Substitutions in an antibody Fv directed at a vacuolar ATPase F subunit

The target was the F subunit of the vacuolar H+-transporting two-sector ATPase from Gammaproteobacteria.

Target sequence: MSIPHYIGDADTAAALRLAGVQVYVPGEDEDAEALFQQRLAETDFLLLGTAFARRLPPQTLKAALQAGQPLVAVIPDVLGREDFIGESVRLRRELGWGSTT

Starting heavy (HC) and light (LC) chains, each numbered sequentially: VH: QVQLVESGGGVVKPGGSLRVSCVVSGFTFREYAMHWVRQAPGKGLEWVSSIYPDSSYINYAESVKGRFTISRDNAKNSLYLQMNSLRAEDTAVYYCARLDFEDGLTYWFDPWGQGTLVTVSS VL: QAVVTQPPSVSGAPGQRVIISCTGSGSDIGKDNDVHWYQQLPGTAPKLLIYGNNKRPSGVPDRFSGSKSGTSASLAITGLQAEDEADYYCQSDTSDNTYVFGGGTKLTVL

Predicted structure:
């Protein structure tokens, strides 16, 4: 079981690094689809910040979400949300981190 | 306030060229995919083209491929559509629109500009 | 041939309920893609009304509601008001990063 990876903003990455996630903060001009496919091949669980997910064509992201292996999830941007902690808890419940079925 | 303002519409003869623009304010333009959607007079909406934030992905409706070129200038918060080899059926109001999404599974257009009219007429 | 079909027109009296349908083939509606609705008032740009089949953006009254079943989606408007007279478009995305709008439905308030 590989550790979770994250692609997204620096502030969310810093928080997730404390939780043991391997993090990547991409450049604004970096090829988002190439980076996504590369990181996808290197983990069983890939988290995407909302701003990064927005850079991907819908079919690329939908196909990965529907494939379910590796598991992909889009998580909220911490910078724009005063309720980030509450939203993080809700996200864990809704996504079922630690898969039950 | 979020604003999308199109300009550059006008009257052009068949076979001619025209460039329309959309200037954006009120959100971080470089982070969003942008689209052109057109509406012929008295007709429905037709998606025309999309461009993603780093211009890494560009797509066109089949009806405009090879004739239209979408581009963006993130430093100027501007979206462009260069229209070449124009035909009478290209006559429409051209809207720019932002693509938004919630969870990577659901994508919609919000907001829209007010549009700019392109008329292709002899 | 991706086709999303809406009735060309519907009408209702003030206070009534109307339903606008949006029907496609399985490749346009009914797979893992959602349906969105836009309102276009006369002489204005389209405005998002419903997204993700049934969700209302802030500022849209709850008398507007959406649903989806199989290859069909519906917009319901209850408590019909004169200002609801507009064109209504459904939209879905496709598997090739293109977007399909229905032909539009003109709502007339009698």
């Amino acid at each position: 079981m590989s550790i979770p990876h994250y692609i997204g903003d620096a502030d969310t990455a810093a928080a997730l690094r404390l939780a043991g996630v391997q993090v990547y903060v991409p450049g604004e001009d970096e090829d988002a689809e190439a980076l996504f496919q590369q990181r996808l091949a290197e983990t069983d669980f890939l988290l995407l910040g909302t701003a990064f997910a927005r850079r991907l064509p819908p079919q690329t992201l939908k196909a990965a979400l529907q494939a379910g292996q590796p598991l992909v999830a889009v998580i909220p941007d911490v910078l724009g949300r005063e309720d980030f902690i509450g939203e993080s808890v809700r996200l864990r419940r809704e996504l079922g981190w630690g898969s039950t079925t | 306030q979020v604003q999308l303002v199109e300009s550059g519409g006008g009257v052009v003869k068949p076979g001619g060229s025209l460039r329309v623009s959309c200037v954006v304010s009120g959100f971080t333009f470089r982070e969003y995919a942008m689209h052109w959607v057109r509406q012929a007079p008295g007709k429905g909406l037709e998606w025309v083209s999309s461009i993603y934030p780093d211009s890494s992905y560009i797509n066109y409706a089949e009806s405009v491929k090879g004739r239209f070129t979408i581009s963006r200038d993130n430093a100027k918060n501007s979206l462009y559509l260069q229209m070449n080899s124009l035909r009478a059926e290209d006559t429409a109001v051209y809207y720019c629109a932002r693509l938004d999404f919630e969870d990577g599974l659901t994508y919609w257009f919000d907001p829209w500009g007010q549009g700019t009219l392109v008329t292709v007429s002899s | 041939q991706a086709v999303v079909t809406q009735p060309p027109s519907v009408s209702g009296a003030p206070g009534q309920r109307v339903i606008i349908s949006c029907t496609g083939s399985g490749s346009d509606i009914g797979k893992d893609n959602d349906v969105h609705w836009y309102q276009q008032l006369p002489g204005t740009a389209p405005k998002l009304l419903i997204y993700g089949n049934n969700k209302r953006p802030s500022g849209v009254p709850d008398r507007f509601s959406g649903s989806k079943s199989g290859t069909s989606a519906s917009l319901a408007i209850t408590g019909l008001q004169a200002e609801d007279e507009a064109d209504y478009y459904c939209q879905s995305d496709t598997s090739d990063n293109t977007y399909v709008f229905g032909g539009g439905t003109k709502l007339t308030v009698l």

Every effect reported here rests on a computational assessment of a predicted interface, so neither structures nor outcomes were measured.

1. After substitution of LC Asn97 to Trp, the binder was predicted to bind more loosely. The indole lay against target Pro58 and Gln59 but gave up the asparagine's hydrogen bond to the Gln59 backbone, and HC Tyr107 lost contact with target Lys62. The added bulk apparently did not repay these losses.

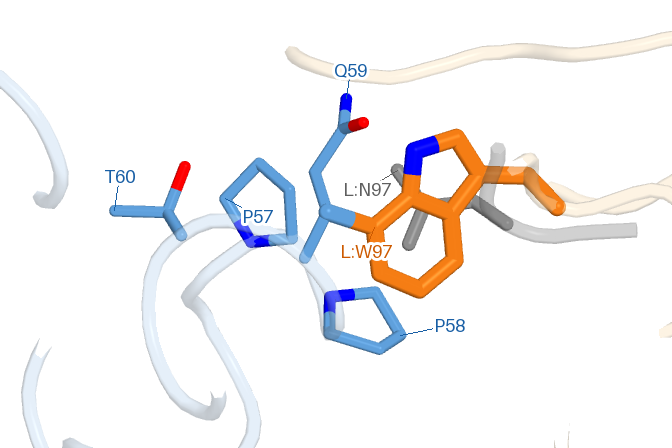
LC Asn97 to Trp near target Pro58 and Gln59, with the old binder laid onto the new pose, the old side chain gray, the new one orange and target residues blue. In every panel, a dashed line is a polar contact in that particular model; the discussion ignores those that don't recur across predictions.

2. According to the structural model, combining LC Asp32 to Asn, LC Ser58 to Asp and LC Tyr99 to Trp increased binding, and this mutant became the current lead. In CDR-L3, Trp99 packed against target Pro58, which the tyrosine had only grazed, while HC Glu31 gained contact with target Ala51. LC residue 32 remained peripheral, and LC residue 58 made no lasting contact. The tryptophan was thus a plausible contributor, although it was never tested alone.

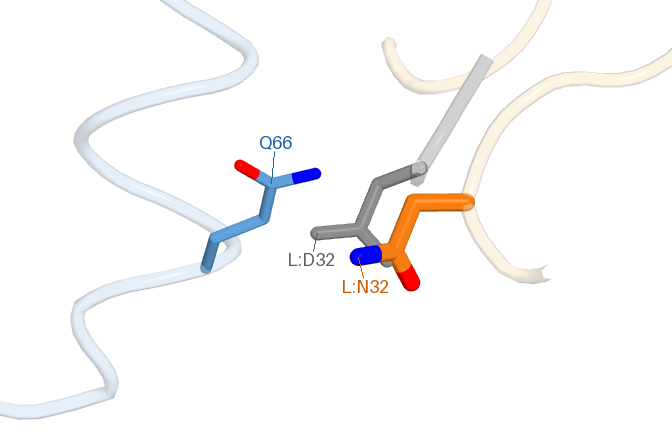
LC Asp32 to Asn beside target Gln66.

3. Together, HC Pro53 to Glu, HC Ser56 to Tyr and LC Asp96 to Thr were predicted to make a far looser binder than the current lead. HC Pro53 had rested on target Arg55, whereas the other two residues had little or no contact. The mutant could not be placed reliably on the target, leaving the cause unresolved.

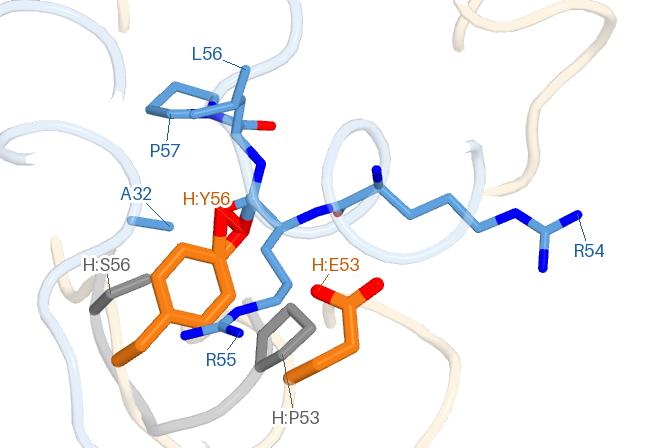
HC Pro53 to Glu and HC Ser56 to Tyr, with target Ala32 and Arg54 through Pro57.

4. After LC Ser95 to Thr, the binder was expected to bind much as before, and the substitution was not retained. A marginal contact with target Gln59 became a hydrogen bond from the threonine's backbone, but the binder also shifted position, with no evident net benefit.

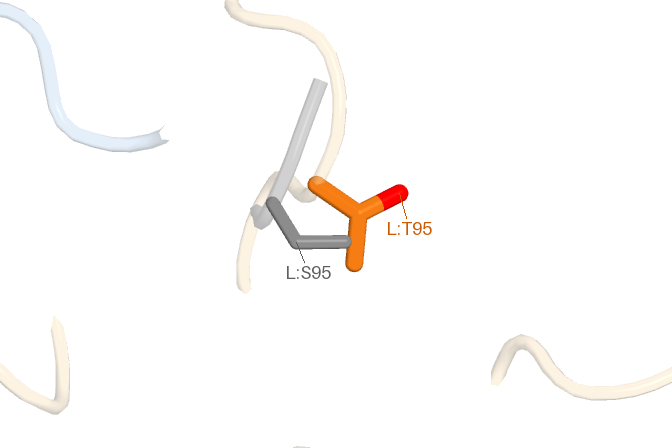
LC Ser95 to Thr, with no target residue close enough to be drawn.

5. In the model, HC Tyr32 to Phe, HC Tyr57 to His and HC Leu105 to Pro jointly decreased binding. Phe32 still lay against target Arg54 but lacked the hydroxyl to hydrogen-bond with it. Pro105 touched target Leu61, Lys62 and Leu65 but lost the leucine's backbone hydrogen bond to Lys62. His57 added a hydrogen bond to target Glu33. The lost bonds may have outweighed the gains, though the individual effects could not be separated.

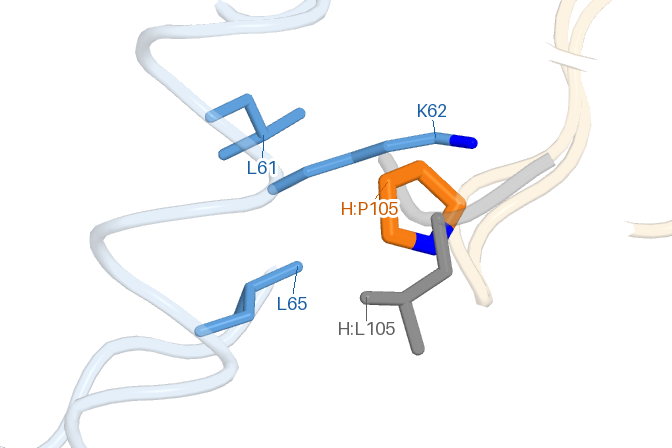
HC Leu105 to Pro beside target Leu61, Lys62 and Leu65.

6. HC Tyr32 to Asn was computed to loosen binding relative to the current lead. This CDR-H1 residue still hydrogen-bonded to target Arg54 but no longer packed against it. The salt bridge from HC Glu31 to that arginine also disappeared, as did contacts of HC Tyr52 with target Leu56 and HC Phe101 with target Thr50. Read with the preceding mutant, this suggested that tyrosine served through both its ring and its hydroxyl.

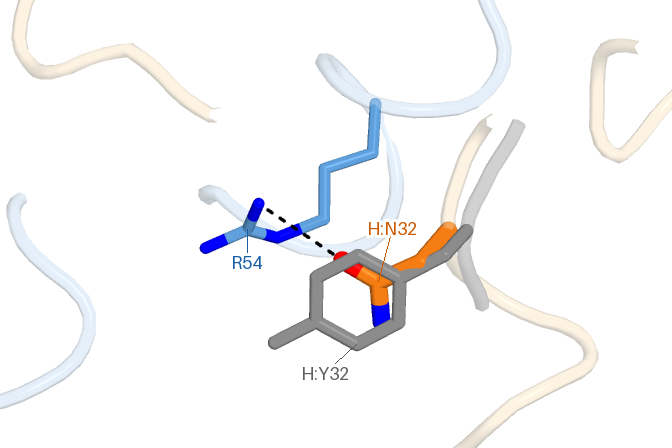
HC Tyr32 to Asn beside target Arg54.

7. After HC Leu99 to Glu, the binder was expected to bind more tightly, and the mutant became the current lead. The CDR-H3 leucine had made no consistent contact, whereas the glutamate just reached target Arg54 and Pro58. A negative charge near the arginine may have helped, but the contacts offered only a partial explanation, since HC Glu31 lost its salt bridge to the same residue.

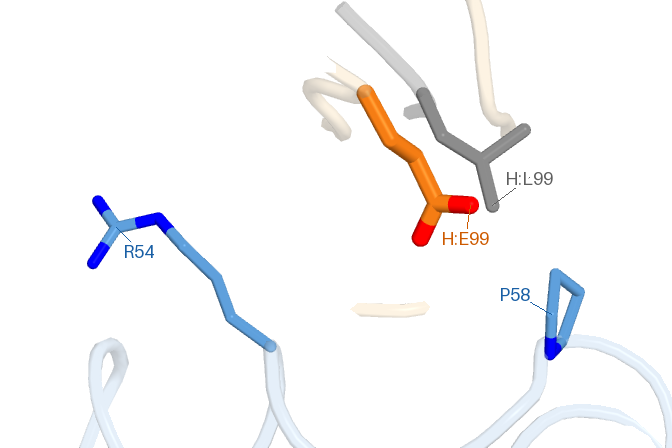
HC Leu99 to Glu near target Arg54 and Pro58.

8. The model indicated that HC Asp54 to Arg left binding essentially unaffected, so the aspartate was kept. It had touched target Asp29 and formed a salt bridge with target Arg55. The new arginine paired with target Glu28 instead, but brought its positive charge close to Arg55. Attraction and repulsion may have roughly cancelled on this mixed-charge surface.

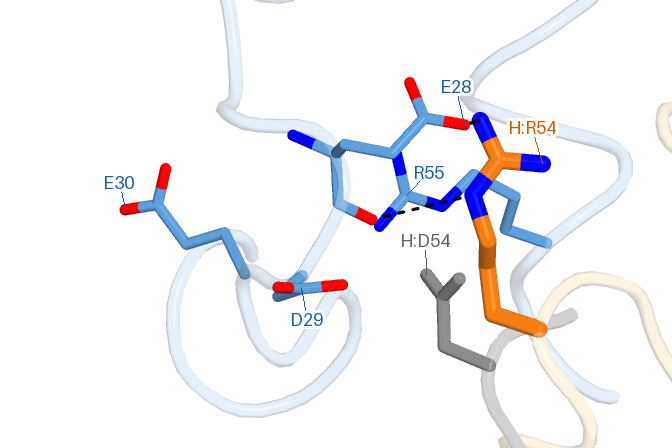
HC Asp54 to Arg among target Glu28, Asp29, Glu30 and Arg55.

9. HC Tyr52 to Phe was predicted to produce a much looser binder than the current lead. The CDR-H2 tyrosine had covered target Leu56, Pro57 and Pro58, whereas phenylalanine covered Arg55, Leu56 and Pro57. HC Tyr57 also left target Pro57, and LC Asn97 lost its hold on target Gln59. The hydroxyl may therefore have helped to seat the ring in a way that supported both chains.

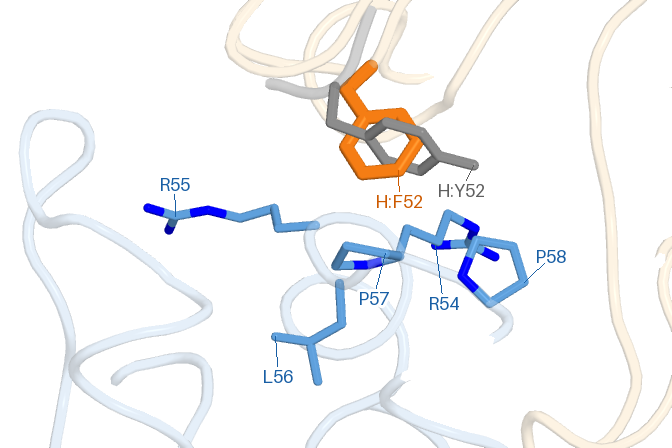
HC Tyr52 to Phe along target Arg54 through Pro58.

10. After HC Tyr52 to Trp, HC Tyr57 to Val and HC Leu105 to Ile, predicted binding was far weaker. Both tyrosines had rested on target Pro57, while the leucine had only brushed target Lys62 and Leu65. Disruption of the aromatic pair was a plausible cause, but the modelled complex was too uncertain to show new contacts.

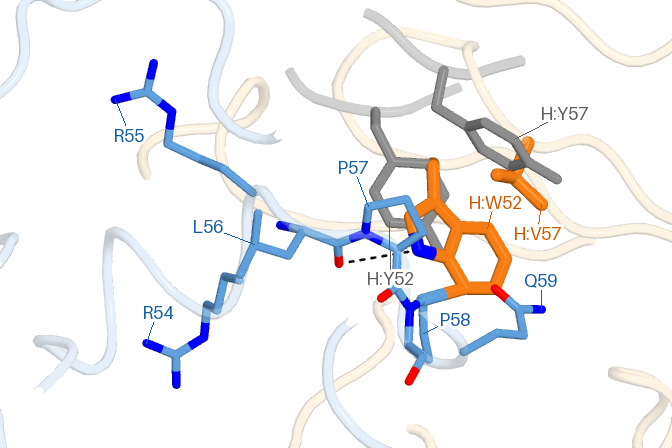
HC Tyr52 to Trp and HC Tyr57 to Val along target Arg54 through Gln59.

11. According to the model, HC Pro53 to Tyr sharply decreased binding. The tyrosine kept contact with target Arg55 and added a hydrogen bond to the target Glu28 backbone. However, HC Asp54 lost its salt bridge to Arg55, HC Tyr107 left target Lys62, and LC Thr94 left target Pro58. The compact, rigid proline probably maintained a favorable CDR-H2 shape.

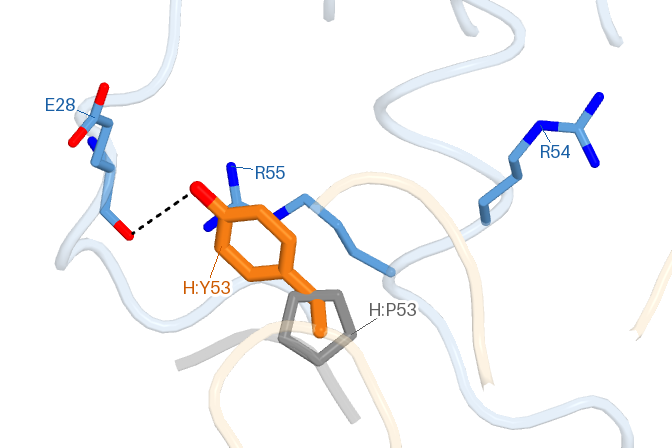
HC Pro53 to Tyr near target Glu28, Arg54 and Arg55.

12. HC Ser56 to His was predicted to make a tighter binder, which became the current lead. Serine had formed no stable contact, whereas histidine packed against target Asp31. The larger polar side chain appeared to extend CDR-H2 to the target's acidic loop without sacrificing existing contacts.

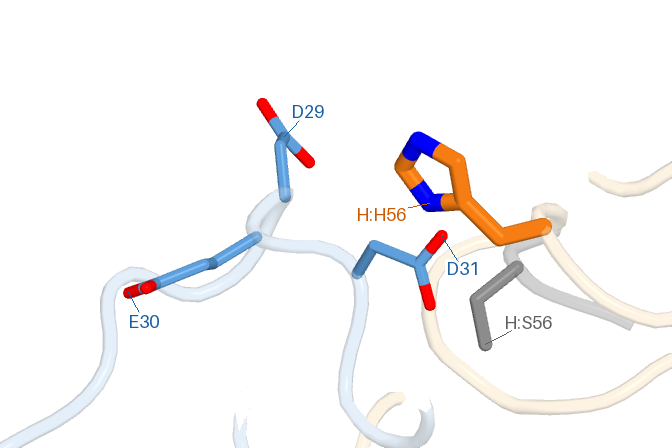
HC Ser56 to His near target Asp29, Glu30 and Asp31, with the old binder laid onto the new pose.

13. Following HC Asp110 to Tyr, the binder was predicted to bind about as well as before, and the substitution was not carried forward. Although the pose shifted, neither side chain at this CDR-H3 position engaged the target consistently.

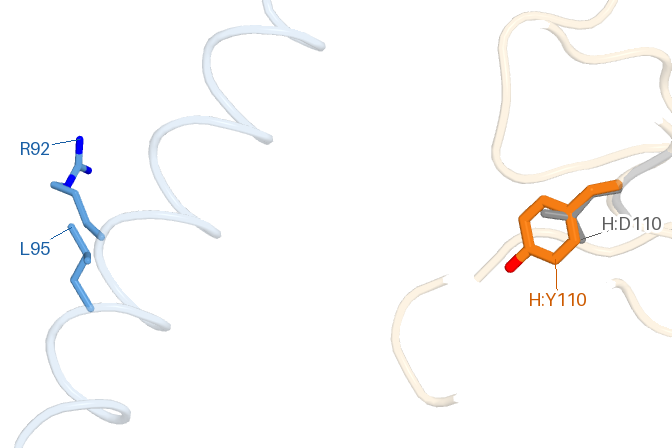
HC Asp110 to Tyr, with target Arg92 and Leu95.

14. In the model, HC Tyr57 to Val, HC Gly104 to Ile and LC Pro57 to Gln together greatly reduced binding. Val57 touched target Glu33 and Pro57, Ile104 packed against target Leu61, Leu65 and Val74 where glycine had made only glancing contacts, and LC Gln57 stayed outside the interface. The binder shifted, bringing HC Asp54 near the like-charged target Asp31 and losing contacts with target Ala53, Pro58 and Lys62. This displacement may have cost more than the added hydrophobic contact returned.

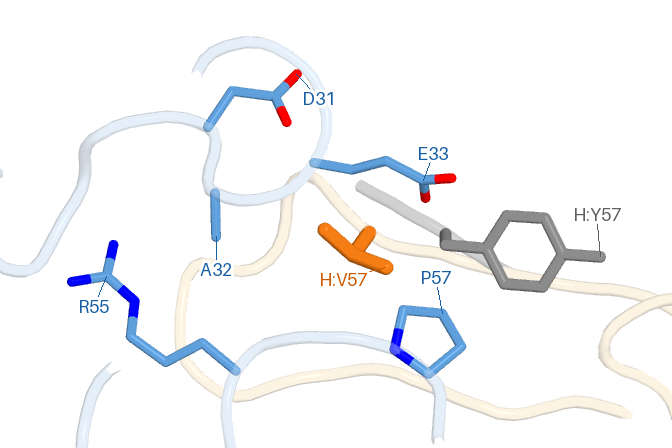
HC Tyr57 to Val near target Asp31, Glu33 and Pro57.

15. HC Ala33 to Tyr, HC Tyr57 to Asp and LC Pro57 to Phe were computed to yield a far looser binder than the current lead. Unlike the alanine, HC Tyr33 reached target Pro57 and Pro58. HC Asp57 kept contact with target Pro57, and LC Phe57 made no steady contact. In the altered pose, HC Tyr52 lost target Pro58, and HC Asp54 lost target Asp29 and Glu30. Crowding by the new ring or removal of HC Tyr57 could have been responsible.

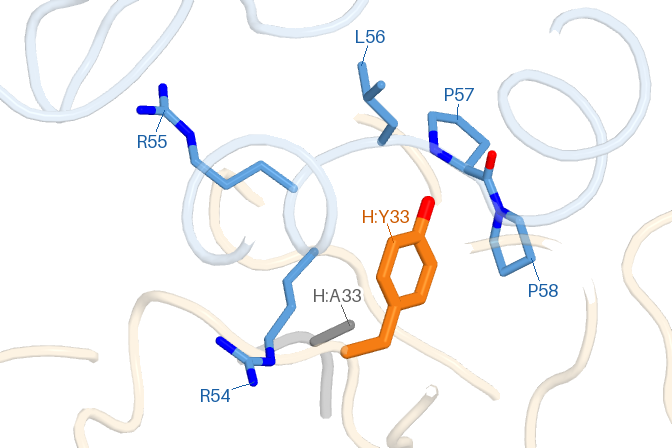
HC Ala33 to Tyr along target Arg54 through Pro58.

16. After LC Asp93 to Tyr, the binder was predicted to bind more loosely. The tyrosine packed against target Pro58 and Gln59 and hydrogen-bonded to the Gln59 backbone, but the aspartate's salt bridge to target Lys62 was gone. Neighboring LC Thr94 also lost its contacts with target Pro58 and Lys62. Charge pairing seemed to suit this site better than aromatic bulk.

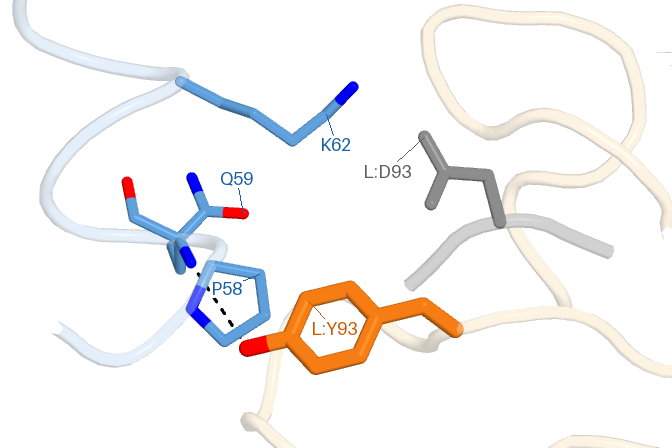
LC Asp93 to Tyr near target Pro58, Gln59 and Lys62.

The best design overall was mutant 12, which carried LC Asp32 to Asn, LC Ser58 to Asp, LC Tyr99 to Trp, HC Leu99 to Glu and HC Ser56 to His. Its interface was modelled with confidence, and its predicted binding was far stronger than that of the starting design.

Final sequence: VH: QVQLVESGGGVVKPGGSLRVSCVVSGFTFREYAMHWVRQAPGKGLEWVSSIYPDSHYINYAESVKGRFTISRDNAKNSLYLQMNSLRAEDTAVYYCAREDFEDGLTYWFDPWGQGTLVTVSS VL: QAVVTQPPSVSGAPGQRVIISCTGSGSDIGKNNDVHWYQQLPGTAPKLLIYGNNKRPDGVPDRFSGSKSGTSASLAITGLQAEDEADYYCQSDTSDNTWVFGGGTKLTVL

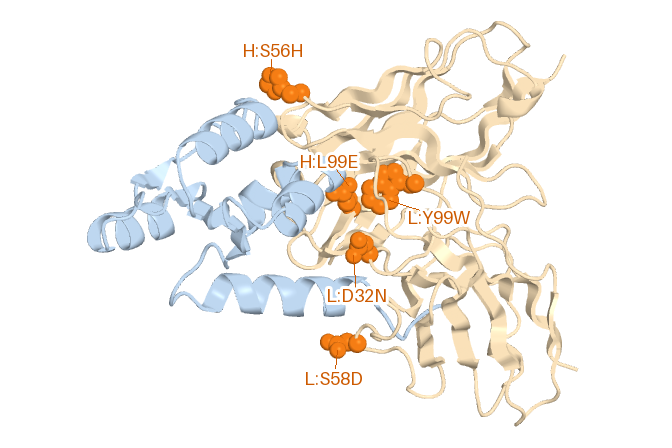
The whole final complex, with the target pale blue, the binder pale orange and side chains that differ from the start as orange spheres.

The predictions favored a binder that surrounded target Pro57 and Pro58 with aromatic rings, supplied by HC Tyr52, HC Tyr57, HC Tyr107 and LC Trp99. At HC position 52, even phenylalanine was a poor replacement. They also favored acidic partners for the target's basic residues: HC Asp100 and, more distantly, HC Glu99 for Arg54, and LC Asp93 for Lys62. HC Asp54 paired with target Arg55, although arginine was tolerated in its place. HC Tyr32 and HC Phe101 added ring packing on target Arg54, LC Asn97 offered a small polar side chain to the target Gln59 backbone, and HC Arg30 and HC His56 reached the target's acidic loop at Glu28 and Asp31.

The predictions argued against replacing HC Pro53, removing either the ring or the hydroxyl of HC Tyr32, and exchanging LC Asp93 or LC Asn97 for large aromatics. Every mutant lacking HC Tyr57 also fared worse, though each carried other substitutions. Larger side chains were favored where they added contact while leaving the established packing and polar interactions intact.